The surface this nanobody covers is a largely helical, hydrophobic face of an RNA-binding protein from Rikenellaceae, with charged side chains around its rim. The sequence shown may be just one domain of that protein.

Target: MRRSRPMSIGELWSGFVEENPTRMRRLAEARIPDLWPEVVGPGAASLTRSLTMRNGVLYVALTSSVARHDIFMRRTELRHRLNELLGMNVVSNIIVK

Starting nanobody: DVQLVESGGGLVQPGGSLRLSCAASESISLYFFMAWYRQGPGEQRELVAVIALYGITNYADSVKGRFTISRDNAKNMVYLLMSNLRPEDTAVYYCNRRSGGPWGQGTQVTVSS

Folding the sequences together gives this model.
Amino acid sequence: MRRSRPMSIGELWSGFVEENPTRMRRLAEARIPDLWPEVVGPGAASLTRSLTMRNGVLYVALTSSVARHDIFMRRTELRHRLNELLGMNVVSNIIVK
Amino acid sequence: DVQLVESGGGLVQPGGSLRLSCAASESISLYFFMAWYRQGPGEQRELVAVIALYGITNYADSVKGRFTISRDNAKNMVYLLMSNLRPEDTAVYYCNRRSGGPWGQGTQVTVSS
Repeated sequence: MRRSRPMSIGELWSGFVEENPTRMRRLAEARIPDLWPEVVGPGAASLTRSLTMRNGVLYVALTSSVARHDIFMRRTELRHRLNELLGMNVVSNIIVK
Repeated sequence: DVQLVESGGGLVQPGGSLRLSCAASESISLYFFMAWYRQGPGEQRELVAVIALYGITNYADSVKGRFTISRDNAKNMVYLLMSNLRPEDTAVYYCNRRSGGPWGQGTQVTVSS
């Protein structure tokens, strides 16, 4: 039954990623700094001191307590937006410092 | 939300060629993946071709060697070049990014003698 079902984009990419899983994830992670201003807006982007990916976790350091609070409250939304643009579940969590 | 407009479909004989186009309302450079899907009569929508940034592509087995996906980030366009078309390729074709979201109207491709 499952063999007669058309392959979804997730299933196609599973086969694709199986051939090059580390390379594809690395390429996607490298896009995050370029995507950050688009998802948080220019104000919060200008207040971002650093972005670091480690084991699927995005660590965000901000220069303002107001910006930290804003990003903290939006963590789930921002994670979904980043993964949507990346087309895969690269970011598992966002930690605000 | 992104809006997607597909075009370039039509009626073509078996063995023929068509070039489908997809215009997006926002920069496609934001999307790591772009893809073409199709939905035949009475069938579920299926993935046909995927292109990542930097030219990495993959295709459904049924279209490998006949279809070519490309993207032009400067023109904000995605293309599907279809050659050696078969009646089985008859479907409404849609572009989209990898994950869900709004679908366009699609463009009808009909391969018939």

Numbering runs sequentially along each chain, not by an antibody scheme. All structures and binding changes here are predictions, and none has been measured. Each round makes substitutions in the binder and compares the result with the reference, meaning the best design so far.

Round 1 tries Val50→Phe and Thr57→Gln in CDR2. Val50 rests against the target's Trp13, while Thr57 has no lasting contact. Applied to this binder, the pair is predicted to be highly detrimental to binding. No reliable pose emerges, so the new contacts are unknown. A phenyl ring may be too large for valine's space, though glutamine could also contribute.

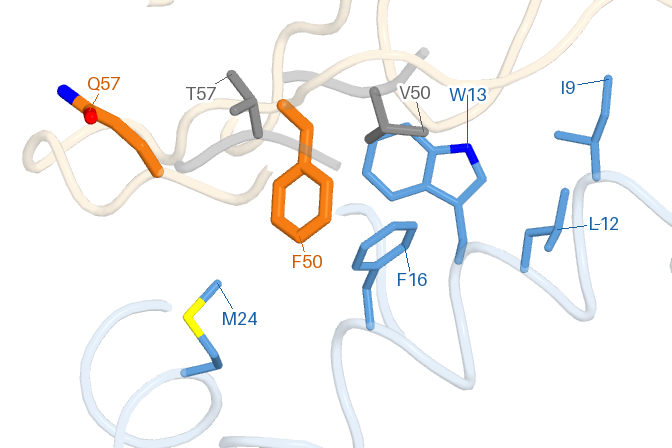
Val50→Phe and Thr57→Gln near target Ile9, Trp13 and Phe16, with old side chains gray, new ones orange and target residues blue. Each close-up shows one of several predicted models, with close polar atoms joined by dashes; the discussion ignores those that don't recur across predictions.

Round 2 combines Phe32→Asn in CDR1 with Ala52→Phe in CDR2. Phe32 nestles among target Met24, Leu27, Ala28, Arg31, Leu86 and Met88, and its backbone hydrogen-bonds to that of Leu85. Ala52 makes no consistent contact. Put simply, the modelled binder sticks far less tightly. The complex cannot be placed with confidence. A small polar amide is probably a poor filling for that greasy pocket, and extra bulk at 52 may compound the problem.

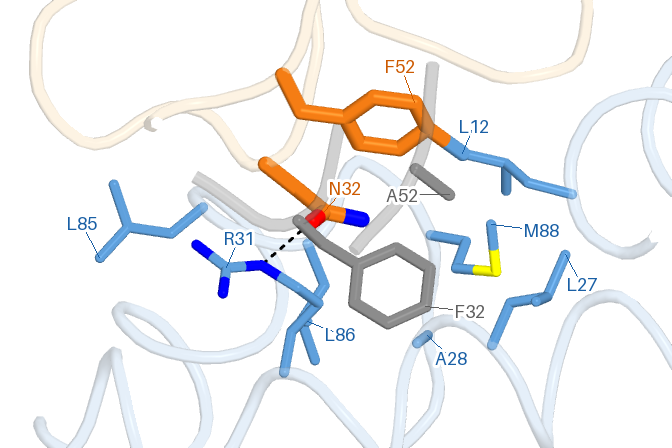
Phe32→Asn and Ala52→Phe, with target Leu27, Ala28, Arg31 and Leu86.

Round 3 moves to CDR3 with Arg98→Ser and Ser99→Lys. Arg98 lies against target Ile9, and Ser99 has no regular partner. Within the binder, this change increases predicted affinity, and the variant becomes the reference. Ser98 gives up the Ile9 contact, but Lys99 reaches target Trp13. Laying lysine's methylene chain along the indole plausibly helps, although the two substitutions are not tested separately.

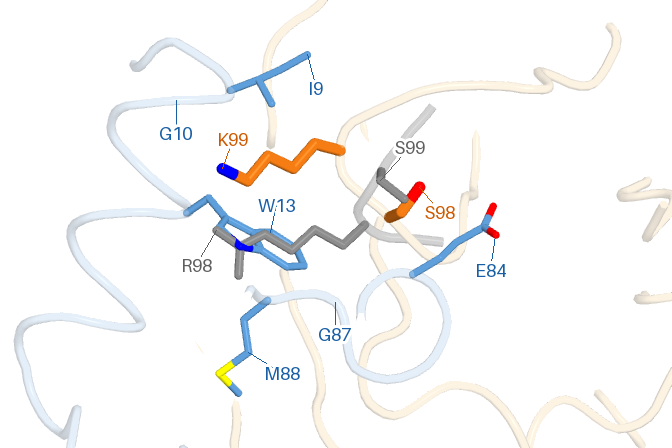
Arg98→Ser and Ser99→Lys, with target Ile9, Trp13 and Glu84.

Round 4 tests Ser29→Gly in CDR1 and Leu53→Phe in CDR2. Both old residues meet target Arg31, Ser29 through a backbone hydrogen bond and Leu53 by packing. If I had to sum up the prediction in a word, it'd be better, so both carry forward. Gly29 keeps the hydrogen bond, Phe53 lies against Arg31, and the binder's Tyr54 now joins it. Aromatic faces suit arginine's flat, charged end, which may explain the gain.

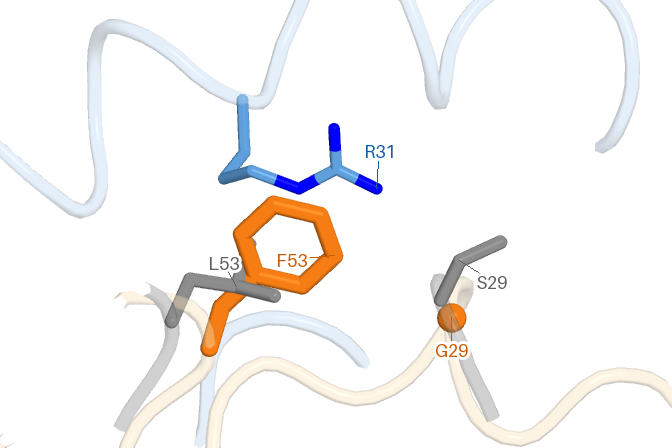
Ser29→Gly and Leu53→Phe beside target Arg31.

Round 5 brings Leu30→Ile and Tyr54→Phe. In the current reference, Leu30 touches target Leu35 and Glu38, and Tyr54 covers Leu27 and Arg31. With this variant, binding is expected to decrease. Both replacements keep those partners, and Ile30 adds target Leu85. The pose shifts, however, making new contacts elsewhere while separating the binder's Tyr37 from target Ile9. Either the altered branching or the missing hydroxyl could be responsible.

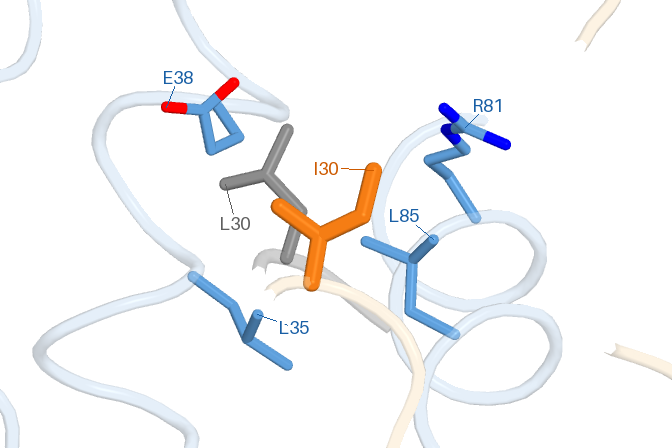
Leu30→Ile, with target Leu35, Glu38 and Leu85.

Round 6 makes Phe32→Ile and Tyr54→Ile, replacing the ring in the target's Met24/Leu27/Leu86 pocket and the ring over its Leu27 and Arg31. The computed verdict is a binder likely to be much looser than the reference. There is no trustworthy pose to inspect. Since isoleucine is also hydrophobic, I suspect that ring size and shape matter at one or both sites.

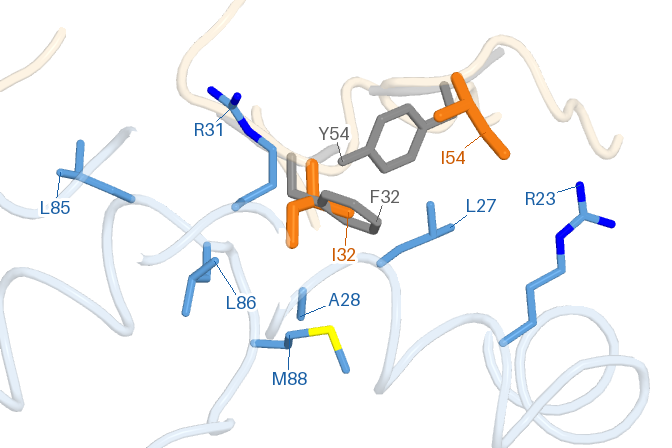
Phe32→Ile and Tyr54→Ile, with target Leu27, Arg31 and Leu86.

Round 7 changes a stretch of CDR1 with Tyr31→Asp, Phe32→Ala and Phe33→Met. Tyr31 leans on target Leu85, Phe32 fills its pocket, and Phe33 contacts target Trp13, Phe16, Met24, Gly87 and Met88. These substitutions are predicted to be severely detrimental to binding, and no dependable pose results. Removing the neighboring rings together probably strips away much of the buried hydrophobic surface.

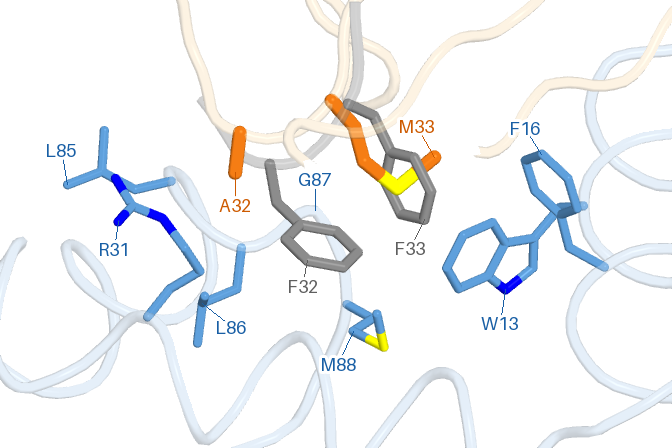
Phe32→Ala and Phe33→Met laid onto the earlier design's pose, with target Trp13, Arg31 and Leu86.

Round 8 tries Leu30→Tyr, Phe33→Tyr and Thr57→Ser. Leu30 sits by target Leu35 and Glu38, Phe33 occupies the patch around Trp13 and Met24, and Thr57 only grazes Phe16. In short, the binder is predicted to hold on far less tightly. Both tyrosines keep the old partners, Tyr30 adds a hydrogen bond to Glu38, and Ser57 still grazes Phe16. However, binder Arg97 loses its salt bridge to target Glu84. That loss, or a hydroxyl in the nonpolar surroundings of position 33, may outweigh the new bond.

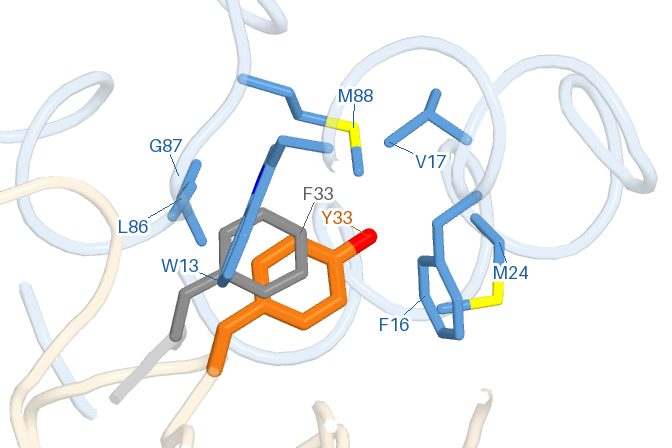
Phe33→Tyr among target Trp13, Phe16, Val17 and Met24.

Round 9 combines Leu30→Ile, Val50→Leu and Thr57→His. Leu30 contacts target Leu35 and Glu38, while Val50 now rests on Phe16, which Thr57 skims. Together the changes sharply decrease computed affinity. Ile30 trades Leu35 for Leu85, Leu50 reaches both Trp13 and Phe16, and His57 stays marginal. The contacts don't explain so large a drop, though crowding at 50 would fit round 1 too.

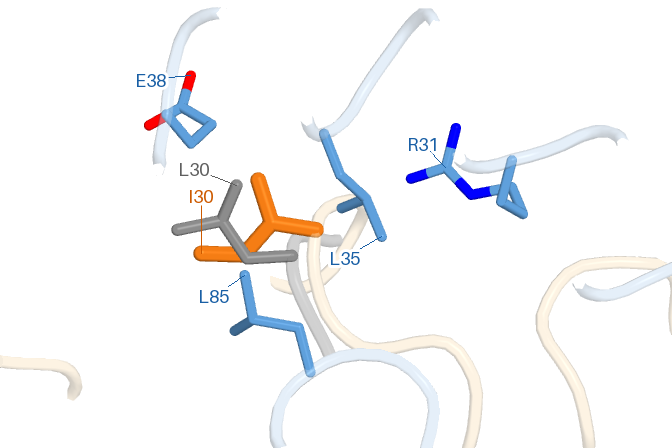
Leu30→Ile, with target Arg31, Leu35, Glu38 and Leu85.

Round 10 enlarges CDR2 with Tyr54→Trp and Ile56→Tyr. Tyr54 spans target Leu27 and Arg31, and Ile56 touches Phe16, Arg23 and Met24. In a word, the forecast is worse. Trp54 retains only Leu27 and Tyr56 only Phe16, suggesting that the bigger rings fit less snugly. Target Arg81 gains a salt bridge with binder Glu26, but also sits close to the like-charged binder Arg97.

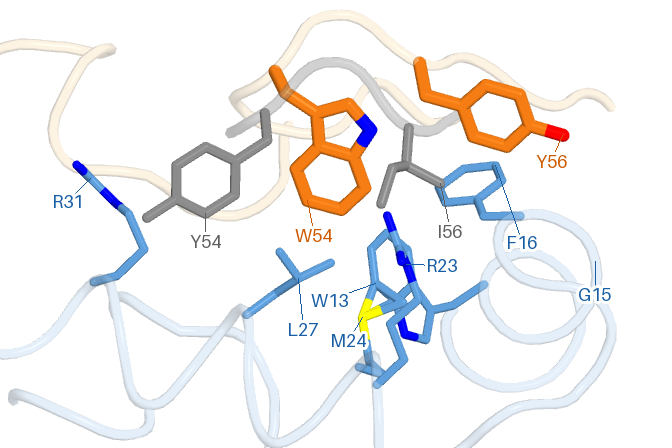
Tyr54→Trp and Ile56→Tyr, with target Phe16, Arg23, Met24, Leu27 and Arg31.

Round 11 makes Gly29→Ser, Ala52→Ser and Thr57→Ala. Gly29 holds the backbone bond to target Arg31, while Ala52 and Thr57 just brush Met24 and Phe16, respectively. Binding is expected to increase, and this becomes the reference. Ser29 keeps the bond, and neither Ser52 nor Ala57 has a steady contact. Binder Leu30 and Phe32 even lose target Leu35 and Met88, respectively, so the contacts leave the gain unexplained. It may come from the loops' own conformational preferences.

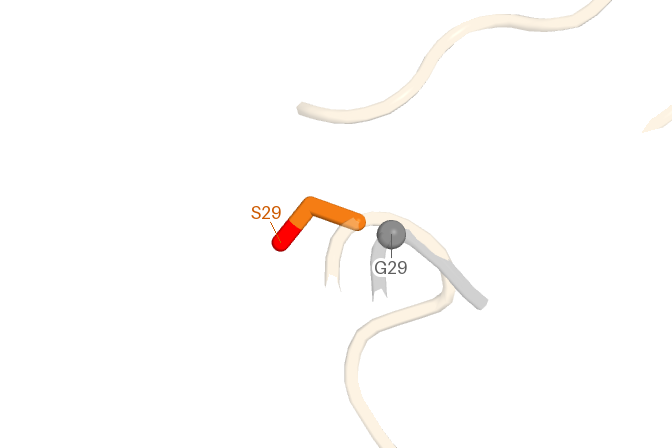
Gly29→Ser, with no target residue close enough to be drawn.

Round 12 tests Phe33→His and Tyr54→Glu. Phe33 lies against target Trp13, Met24, Gly87 and Met88, and Tyr54 against Leu27 and Arg31. The prediction comes back as much looser than the reference. His33 hydrogen-bonds to the backbone of target Leu86 but keeps only Trp13 of its packing partners. Glu54 hardly reaches Leu27 and forms no salt bridge with Arg31. The polar groups apparently cannot repay the lost packing.

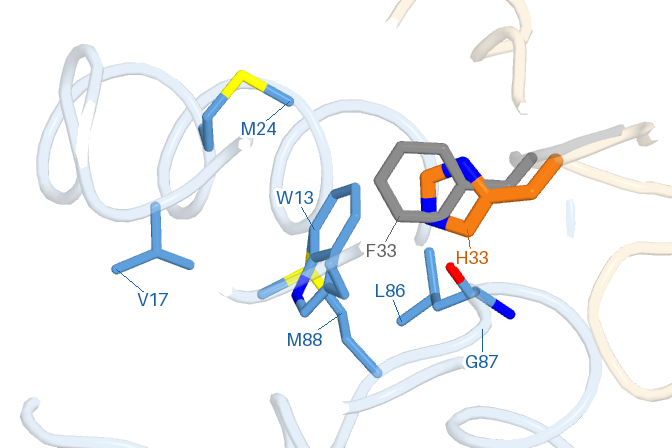
Phe33→His, with target Trp13, Met24, Leu86, Gly87 and Met88.

Round 13 introduces Ser29→Thr, Tyr31→Met and Asn58→Trp, whose original residues engage target Arg31, Leu85 and Phe16, respectively. Applied to this binder, the set is predicted to be detrimental to binding. Each replacement keeps its partner, and binder Leu30 and Phe33 regain target Leu35 and Phe16. Nothing in these contacts accounts for the decline.

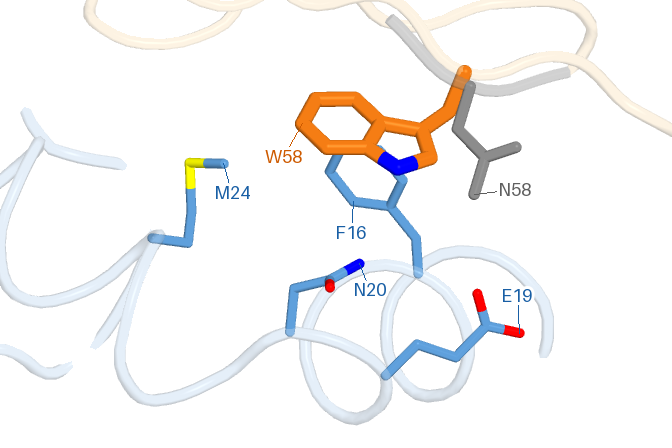
Asn58→Trp near target Phe16, Glu19, Asn20 and Met24.

Round 14 pairs Leu30→Val with Ala35→Val in CDR1. Leu30 touches target Glu38, and Ala35 is at the fringe of Trp13. Put simply, the modelled grip weakens. Val30 contacts Leu35, Glu38 and Leu85, Val35 skims Ile9, and binder Lys99 picks up target Glu84. More contacts need not mean a better fit. Branching next to the backbone might strain CDR1, which would also fit the Ile30 variants.

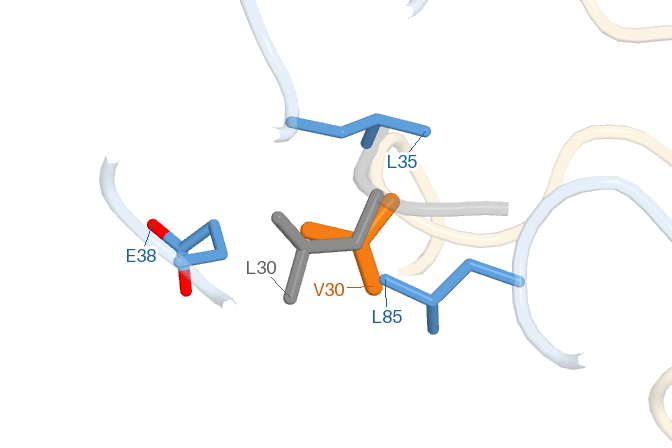
Leu30→Val, with target Leu35, Glu38 and Leu85.

Round 15 tries Asn58→Gly, Ser98→Phe and Lys99→Ser. Asn58 rests on target Phe16 and Lys99 on Trp13, which Ser98 only brushes. These changes leave predicted affinity about the same, and the reference stays. The pose shifts, and binder Val50 loses Trp13. Gly58 and Phe98 merely graze target Phe16 and Gly87, respectively, while Ser99 hydrogen-bonds to the backbone of target Glu84. That bond may offset the lost packing.

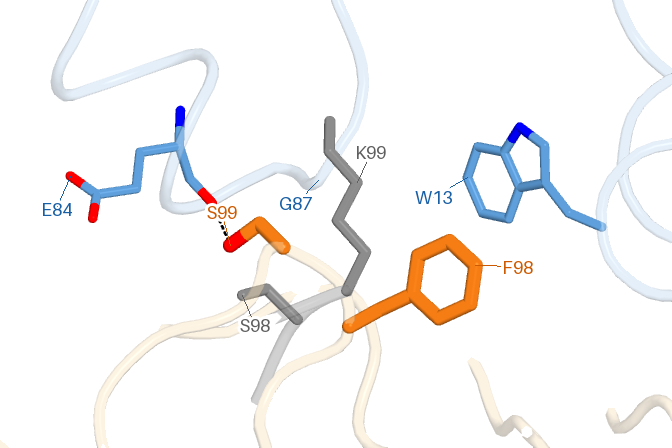
Ser98→Phe and Lys99→Ser near target Trp13, Glu84 and Gly87, with the old binder laid onto the new pose.

Round 16 combines Phe53→Leu, Asn58→Ala and Ser98→Phe. Phe53 lies on target Arg31, Asn58 on Phe16, and Ser98 at the edge of Trp13. My one-word summary of the prediction is worse. In a shifted pose, Ala58 meets target Met7, Ile9 and Leu12, and Phe98 meets Gly87. Leu53 still touches Arg31, but binder Tyr54 no longer does, and Val50 leaves Trp13. The new contacts seem not to compensate.

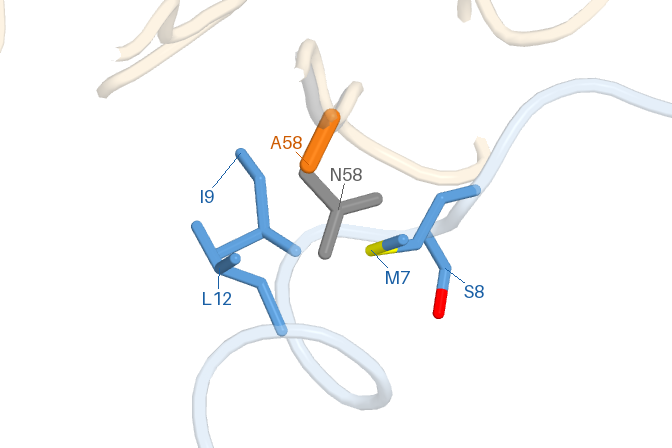
Asn58→Ala near target Met7, Ile9 and Leu12, with the old binder laid onto the new pose.

Round 17 makes Phe53→Leu, Asn58→Gly and Lys99→Ser, at residues touching target Arg31, Phe16 and Trp13, respectively. Binding is expected to fall relative to the reference. Gly58 makes only glancing contacts, and Ser99 hydrogen-bonds to the backbone of target Met7. Leu53 keeps Arg31, but binder Tyr54 again loses it. Since the other two substitutions were tolerated in round 15, albeit alongside Phe98, Leu53 is the likeliest cause.

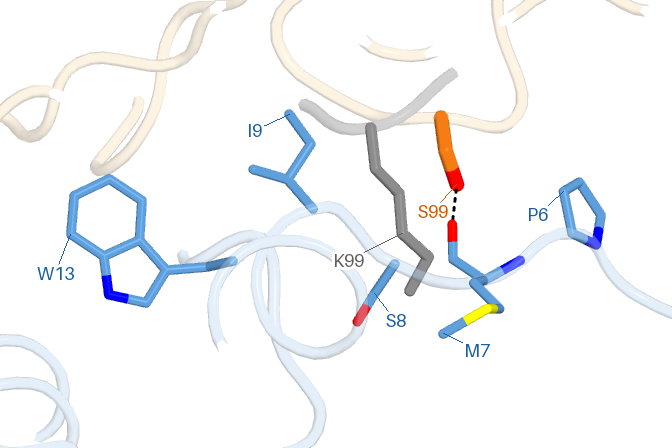
Lys99→Ser, with target Met7, Ile9 and Trp13.

The best design overall is the one from round 11. It carries Ala52→Ser, Leu53→Phe, Thr57→Ala, Arg98→Ser and Ser99→Lys, with position 29 back at serine. It is predicted to bind far better than the starting nanobody, with a confidently modelled interface.

Final nanobody: DVQLVESGGGLVQPGGSLRLSCAASESISLYFFMAWYRQGPGEQRELVAVISFYGIANYADSVKGRFTISRDNAKNMVYLLMSNLRPEDTAVYYCNRSKGGPWGQGTQVTVSS

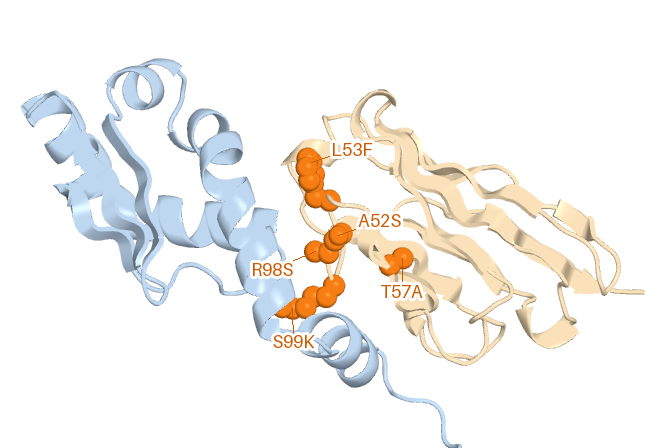
The final complex, with the target pale blue, the binder pale orange and side chains that differ from the start as orange spheres.

So what does this target want? Bearing in mind that substitutions were always tested in groups, the predictions favor an aromatic core in CDR1. Phe32 fills the pocket formed by target Met24, Leu27, Ala28, Arg31 and Leu86, and Phe33 covers Trp13, Met24, Gly87 and Met88. Binder Leu30 and Tyr31 flank them, against target Glu38 and Leu85. At target Arg31, the favored arrangement is binder Phe53 and Tyr54, plus a backbone hydrogen bond from position 29.

Along the target's Ile9 to Phe16 stretch, the predictions favor a compact Val50, supported by framework Tyr37, Arg45 and Leu47. Lys99 against target Trp13 and Asn58 against Phe16 fit well but appear replaceable. Binder Ile56 suits target Arg23 and Met24, and small residues are preferred at 52 and 57. Avoid smaller or more polar side chains at 32 and 33, extra bulk at 50 and 56, and replacing Leu30 or Tyr54, since every variant with such a change is predicted to bind less well.